Scientist: The surface this minibinder covers is made of two loops and the helices beside them, on a subfamily IA HAD hydrolase from Saccharibacillus.

The target sequence is: MKNYQYILFDADDTLLDFQRCEREAFTASLTESGFGLDFDLCFNSYTTINRALWLDYEQNKVTQTQLRSERFRRLFTQLAIESDPEAFGATYLRHFAAGSFLTPDALAVCDALKSKLHLSIITNGIGDVQFSRIAGSELKDRFEHIIVSDDVGSAKPAPEIFDYAMRKIGCEDKSQVLIVGDSLSSDIRGGHDYGIDTCWYNPGGLENTSGIVPTYEIAKLTDLLALAGSETETASKV

The binder starts as: SMTKPQKYVRNLIKTARAIREKQAELRRVKASGSEDREEQVAEVESEIATLFIVWAQRARGLVEALEEEARQ

Predicted starting complex, target first:
């Protein structure tokens, strides 16, 4: 029964260190622009705004285009900055697209799993940006498909992006697919509602307040190797 | 053309104007019958606090710019 042939990986905060990539891209963009305000003021304001907008995107309340424009418009209004938020946004995306830091063990785990399973990425984001980040990383060429919400026109947790993913990987049997991600609201909710098994990557030991029980919970990506070997006990079944 | 200190003064005035606009918004929200009044008050108060921090950082920048100009 638990004989997976396909893994759908989330990218950001699962395989790629999103927080480091975000901080470095914002640092470079702020340094280039020079607003005369402290980094922590600007960055903390930005991350609060950006987190809220990504939740809205998951709920179809905003488009990807609206999210990209609105986050810097709100930041500049909040901090009374008189520069062009669209120009800053373009600068930020250029720096962010160059960021490819990996989470711990991501390369070793993907290399080990690729010998046994079909690996693909399913990610909420911008197609060209996400492709650039994977292609510029040590994970280059480890995935058969990179499925990006903006290219599909549907975001996790909505079923349409999972329908697209199943067609893309050529699989009709949901029991053969495992989704691995850090987000309860997108990866785990989406996989659960779609009827595929879910593995919650939770290195921080956060409490699950979502009301959805993942099939597995892991603290280290290396725990996936036990799942591939048909061992379920190292990846605490919940 | 504006000097660096003059640019900081303009930015301080803009920040002060933004604060006054938010303080007026705060008064309107406090007087409203909105079901969300308490949450809206907290949001506007947080925005005002942020703008005072921006004002303080720009005031520091003005002092630094005046000190730099005095050395030249």
């Amino acid at each position: 029964m638990k004989n997976y042939q396909y893994i759908l990986f989330d990218a950001d905060d699962t395989l790629l260190d999103f927080q480091r990539c975000e901080r470095e891209a914002f640092t470079a963009s702020l340094t280039e622009s020079g607003f005369g305000l402290d980094f922590d003021l600007c960055f903390n304001s930005y991350t609060t705004i950006n987190r809220a907008l990504w939740l809205d995107y998951e709920q179809n309340k905003v488009t990807q285009t609206q999210l990209r424009s609105e986050r810097f418009r709100r930041l500049f209004t909040q901090l009374a900055i008189e520069s062009d938020p669209e120009a800053f946004g373009a600068t930020y995306l250029r720096h962010f697209a160059a960021g490819s830091f990996l989470t711990p063990d991501a390369l070793a785990v993907c290399d080990a799993l690729k010998s046994k399973l079909h690996l693909s990425i399913i990610t909420n984001g911008i197609g060209d940006v996400q492709f650039s980040r994977i292609a510029g990383s040590e994970l280059k060429d480890r995935f058969e498909h990179i499925i990006v919400s903006d290219d599909v026109g549907s975001a996790k947790p909505a079923p349409e992006i999972f329908d697209y993913a199943m067609r893309k990987i050529g699989c009709e049997d949901k029991s053969q697919v495992l989704i691995v991600g850090d987000s309860l609201s997108s990866d785990i909710r989406g996989g659960h509602d779609y009827g595929i098994d879910t593995c919650w990557y939770n290195p921080g030991g956060l409490e699950n307040t979502s009301g959805i029980v993942p099939t597995y919970e892991i603290a280290k990506l290396t725990d996936l190797l036990a799942l591939a070997g048909s061992e379920t006990e190292t990846a605490s079944k919940v | 053309s504006m000097t660096k200190p003059q640019k900081y003064v303009r930015n301080l005035i803009k920040t002060a104007r933004a604060i006054r606009e938010k303080q007026a918004e705060l008064r309107r929200v406090k007087a409203s019958g909105s079901e969300d009044r308490e949450e809206q008050v907290a949001e506007v108060e947080s925005e005002i606090a942020t703008l005072f921090i921006v004002w303080a950082q720009r005031a520091r920048g003005l002092v630094e710019a005046l000190e730099e100009e005095a050395r030249q």

How should I read the comparisons?

Colleague: All the structures and effects on binding come from computation, and none from measurement. Each variant adds a mutation to the current lead, the best design so far, and is compared with it.

Scientist: What does K14F do, in the binder's first helix?

Colleague: Predicted binding is much stronger, and this variant becomes the current lead. Lys14 lies against the target's Glu82 and forms a salt bridge with it. Phe14 gives up the charge pairing but touches both Glu82 and Ala80. The binder's Thr15 also reaches Ala80, and its Val54 and Arg58 meet target Leu37. The ring probably seats the binder more snugly against the loops.

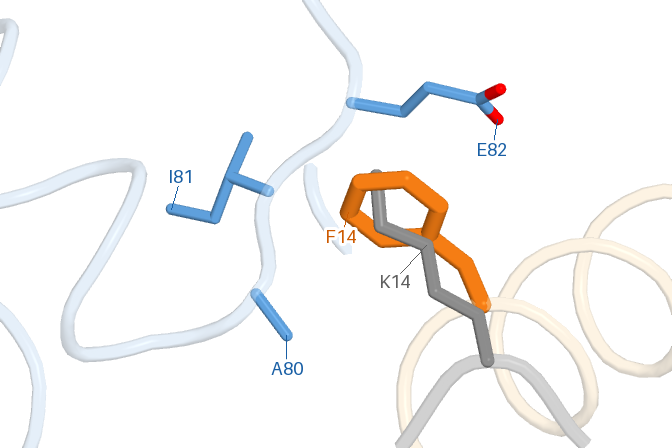
K14F beside target Ala80, Ile81 and Glu82, with the old side chain gray, the new one orange and target residues blue. Dashes in these pictures mark polar contacts in a single prediction; the text goes by what most predictions agree on, which may be fewer bonds.

Scientist: And I13A, next door?

Colleague: Predicted affinity is about the same, so Ile13 stays. Neither side chain has a lasting contact with the target. The binder's Val54 loses touch with target Leu37, at no apparent cost.

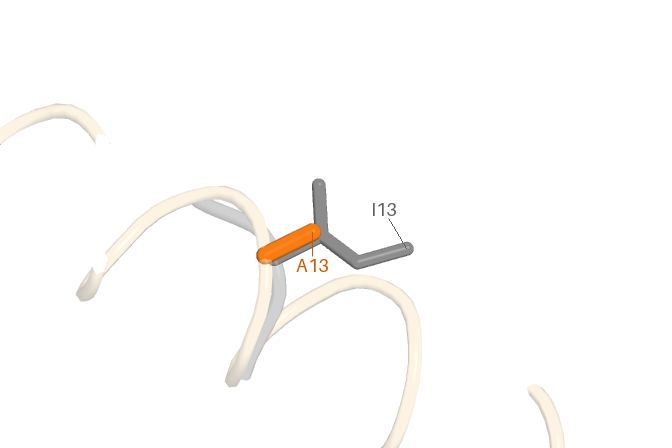
I13A, with no target residue near enough to be drawn.

Scientist: What about I53F, in the second helix?

Colleague: The modelled interaction gets far weaker, and Ile53 is kept. Either residue rests on target Leu41, but with Phe53 the binder loses Gln57's hydrogen bond to the side chain of target Asp38, Arg60's salt bridge to it, and Val54's contact with Leu37. The bulkier ring may disturb how this stretch of helix fits.

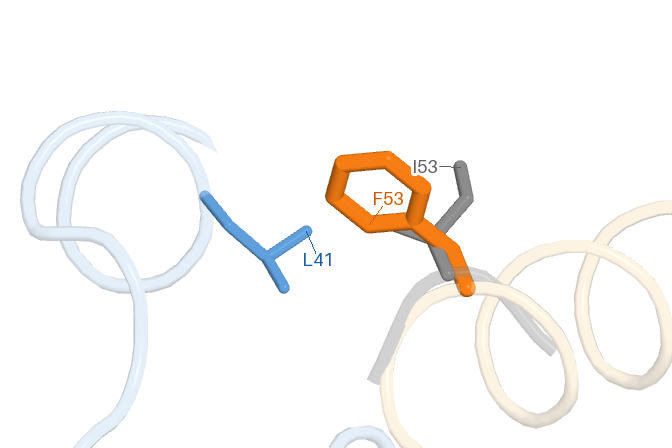
I53F next to target Leu41.

Scientist: How does R10L fare?

Colleague: It is expected to hurt, so it is dropped. In the current lead, Arg10 on the first helix forms a salt bridge with target Glu82. Leucine is shorter and uncharged and finds no stable partner, which suggests that the charge pair is useful.

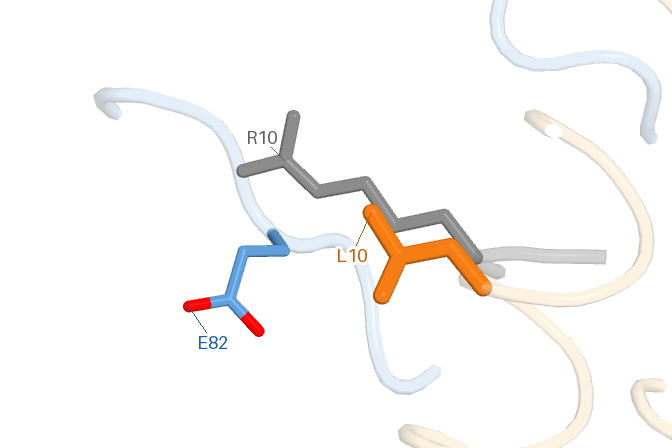
R10L near target Glu82.

Scientist: What happens with F14R?

Colleague: Predicted affinity is lower, and Phe14 remains. Arg14 lies against target Glu82 and pairs with its charge, much as lysine does, but neither it nor the binder's Thr15 holds on to target Ala80. Covering that small nonpolar residue seems worth more than a salt bridge from this position.

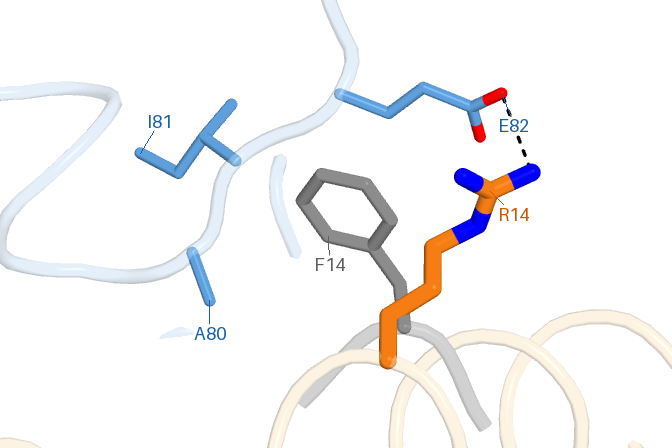
F14R with target Ala80, Ile81 and Glu82.

Scientist: And N11M, also in the first helix?

Colleague: This mutation is expected to help, and it joins K14F in the current lead. Asn11 only grazes target Phe35, whereas Met11 settles against Phe35 and Gly36. The binder's Arg58 gains contact with Gly36 and hydrogen bonds to the backbone of target Phe35 and Leu79, while its Ile53 leaves target Leu41. A flexible, nonpolar side chain may suit this loop better than a polar amide.

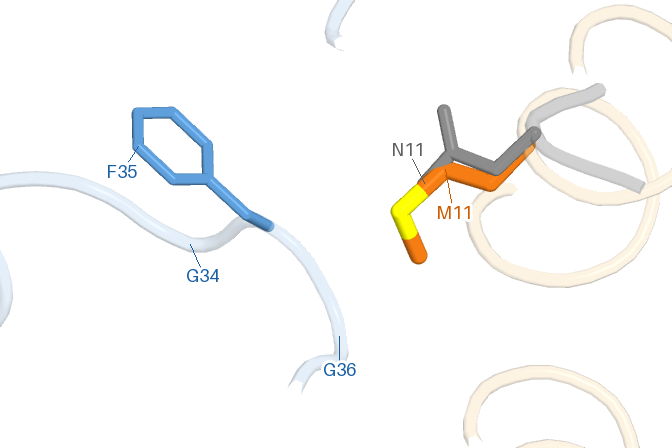
N11M alongside target Gly34, Phe35 and Gly36.

Scientist: What does M11W do there?

Colleague: Predicted binding hardly changes, so Met11 stays. Tryptophan covers the same target residues, Phe35 and Gly36, while the binder's Arg58 loses its Gly36 contact and its hydrogen bond to the Leu79 backbone. The extra bulk brings no evident advantage.

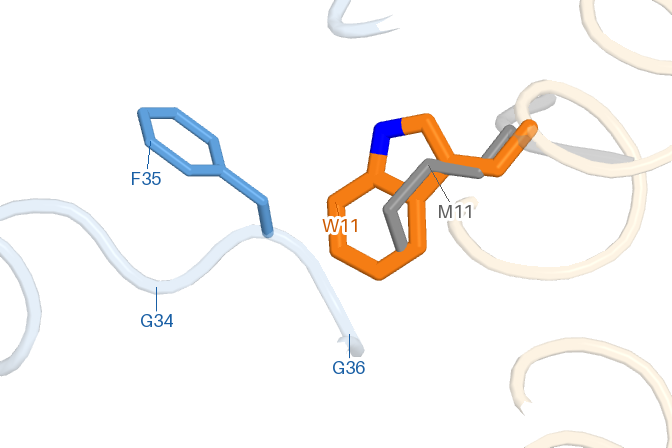
M11W by target Gly34, Phe35 and Gly36.

Scientist: How about R58W, in the second helix?

Colleague: Predicted affinity is far lower, and Arg58 is retained. The arginine spans both target loops, hydrogen bonding to the backbone of Phe35, Leu79 and Ala80 and lying against Gly36 and Leu37. With tryptophan, the binder cannot be placed reliably, so its new contacts are unknown. A rigid indole presumably cannot replace a guanidinium group that donates hydrogen bonds in several directions.

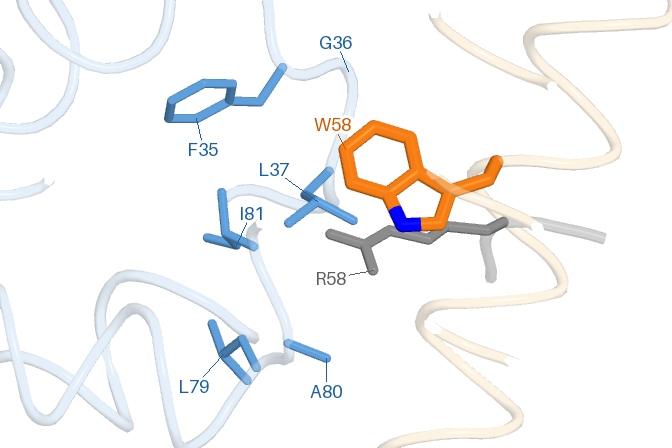
R58W among target Phe35, Gly36, Leu37, Leu79, Ala80 and Ile81.

Scientist: What comes of T50I?

Colleague: The modelled interaction is about as strong as before, and the current lead stands. Thr50, on the second helix, just brushes target Gln78 and Leu79. Isoleucine makes firmer contact with Gln78, but that apparently adds little.

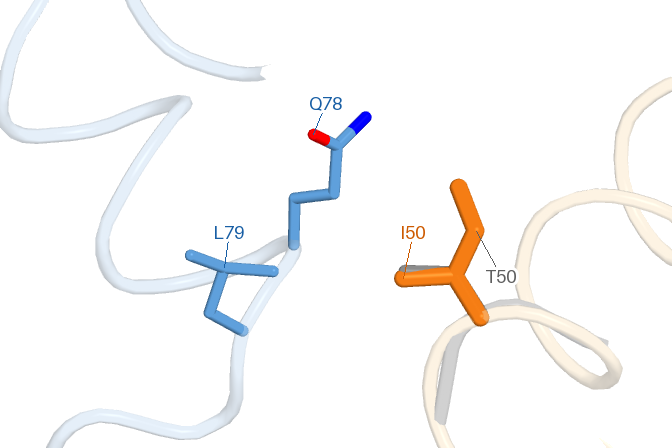
T50I beside target Gln78 and Leu79.

Scientist: And R58Y?

Colleague: It is expected to hurt badly and is not adopted. Tyr58 keeps no persistent contact with the target, so arginine's backbone hydrogen bonds are gone. The binder also shifts, taking its Tyr8 off target Gly36 and its Met11 off Phe35 and Gly36. Together with the tryptophan result, this suggests that Arg58 anchors the binder in a way these aromatic residues cannot.

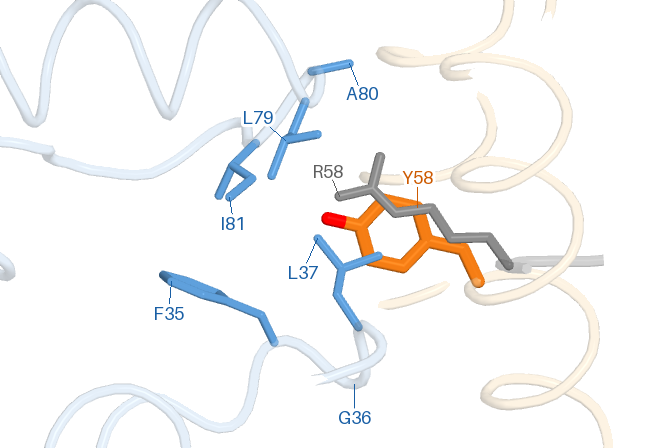
R58Y with target Phe35, Gly36, Leu37, Leu79, Ala80 and Ile81.

Scientist: What is the effect of V54A?

Colleague: Predicted affinity stays roughly level, and Val54 is kept. From the second helix, valine sits against target Leu37 and Leu79, while alanine only skims those two and Leu41. However, the binder's Leu51 now meets Leu79 and its Ile53 meets Leu41, so neighbours may make up for the smaller side chain.

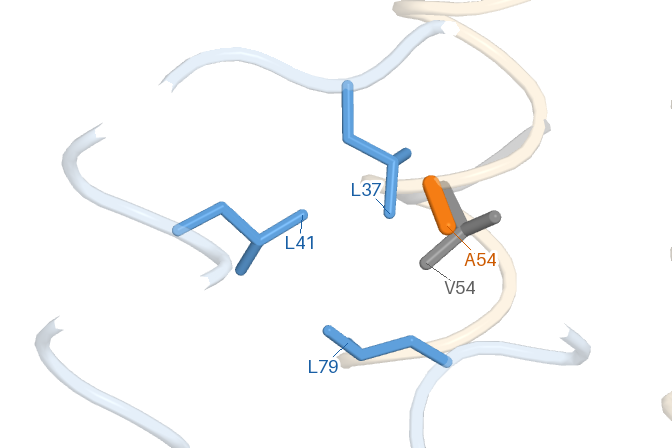
V54A near target Leu37, Leu41 and Leu79.

Scientist: How does R60K compare?

Colleague: There is no real change in predicted binding, so Arg60 remains. Its salt bridge from the second helix to target Asp38 disappears, and lysine, though also positive, forms no lasting contact. That bridge appears to contribute little.

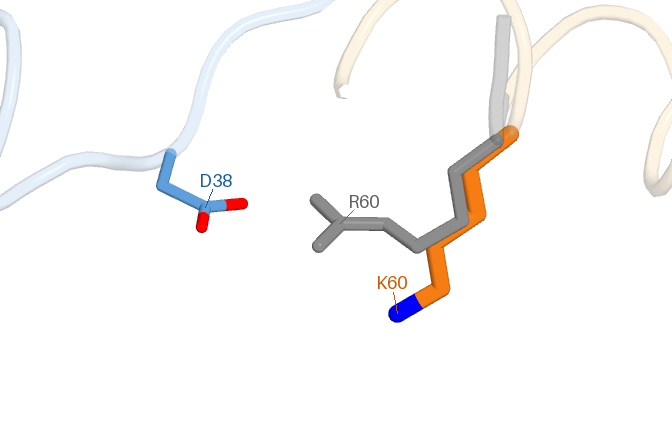
R60K next to target Asp38.

Scientist: What about M11A?

Colleague: It is expected neither to help nor to hurt, and Met11 stays. Alanine loses the contacts with target Phe35 and Gly36. The binder's Arg58 also loses Gly36 and its hydrogen bonds to Phe35 and Leu79, while its Ile53 regains target Leu41. So the added contacts alone do not explain methionine's predicted advantage over asparagine. Since alanine, methionine and tryptophan fare alike, removing the asparagine may be what counts.

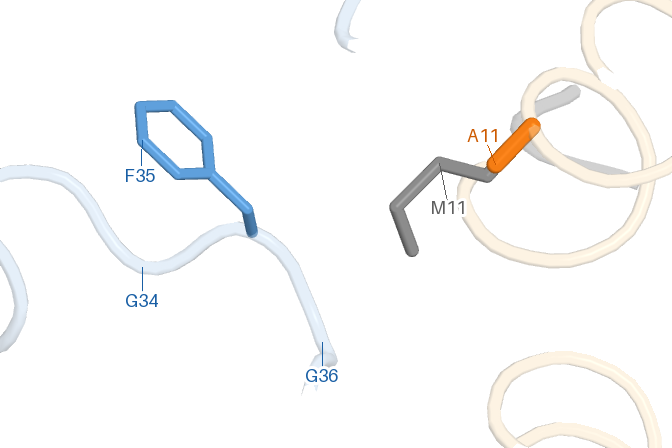
M11A beside target Gly34, Phe35 and Gly36.

Scientist: And F14Y?

Colleague: Predicted affinity is much the same, leaving Phe14 in place. Tyrosine rests on target Ala80 and Glu82 just as phenylalanine does. The shared ring is probably the useful part, with the hydroxyl simply tolerated.

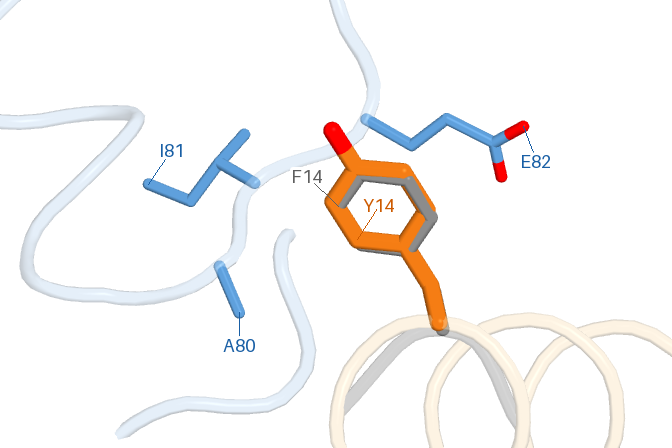
F14Y alongside target Ala80, Ile81 and Glu82.

Scientist: What does E43L do?

Colleague: The modelled interaction is essentially unchanged, and so the mutation is not carried forward. Neither glutamate nor leucine engages the target steadily from this part of the second helix, which is likely why losing the charge matters so little.

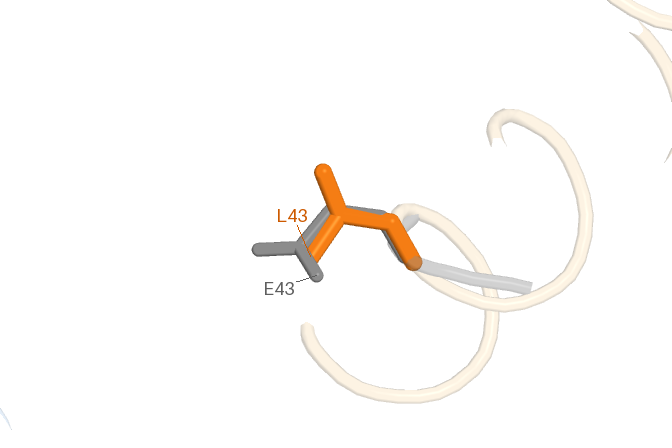
E43L, with no target residue close enough to show.

Scientist: How does R60N turn out?

Colleague: Predicted binding holds about steady, and the current lead keeps Arg60. Asparagine loses the salt bridge to target Asp38 and has no stable contact of its own, while the binder's Phe14 picks up target Ile81. As with lysine, the bridge looks dispensable, so its loss alone is unlikely to explain the I53F result.

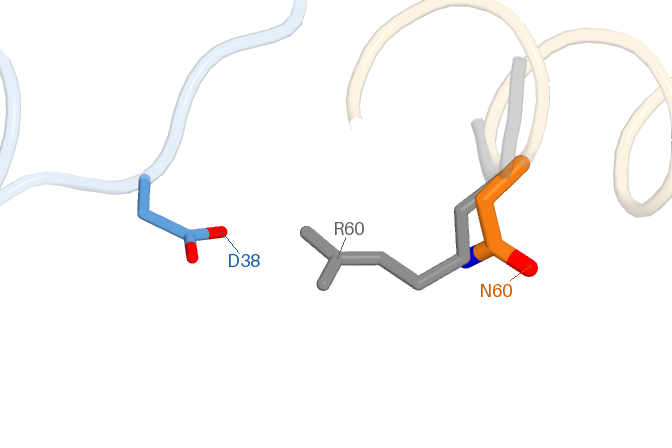
R60N near target Asp38.

Scientist: Which design is best overall?

Colleague: It is K14F+N11M, with far stronger predicted binding than the start and a confidently modelled interface.

Its sequence is: SMTKPQKYVRMLIFTARAIREKQAELRRVKASGSEDREEQVAEVESEIATLFIVWAQRARGLVEALEEEARQ

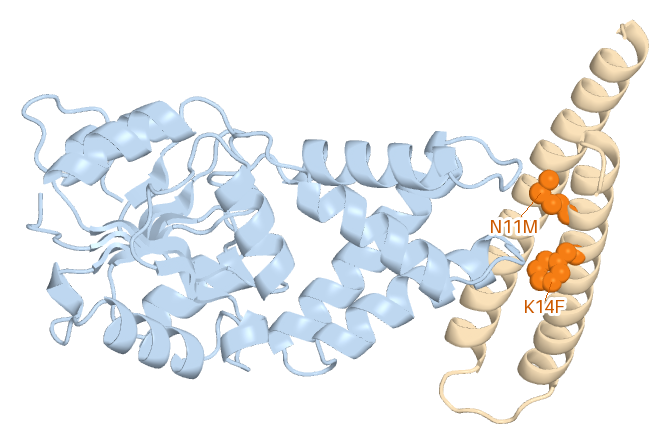
The whole final complex, with the target pale blue, the binder pale orange and the side chains changed by K14F+N11M as orange spheres.

Scientist: So what does this target want from a binder?

Colleague: The predictions favor a binder that holds both loops, with Arg58 hydrogen bonding to the target backbone at Phe35, Leu79 and Ala80. On the first helix, they favor phenylalanine or tyrosine at position 14 over target Ala80 and Glu82, with Arg10 supplying the salt bridge to Glu82. Position 11, facing target Phe35 and Gly36, does better with methionine than asparagine, and alanine or tryptophan serves about as well.

On the second helix, Gln57 hydrogen bonds to target Asp38, though no variant isolates its contribution, or those of the binder's Tyr8 and Thr15. Binder positions 13, 43, 50, 54 and 60 tolerate the substitutions tried. The predictions argue against tryptophan or tyrosine at 58, phenylalanine at 53, leucine at 10, and a positively charged side chain in place of the ring at 14.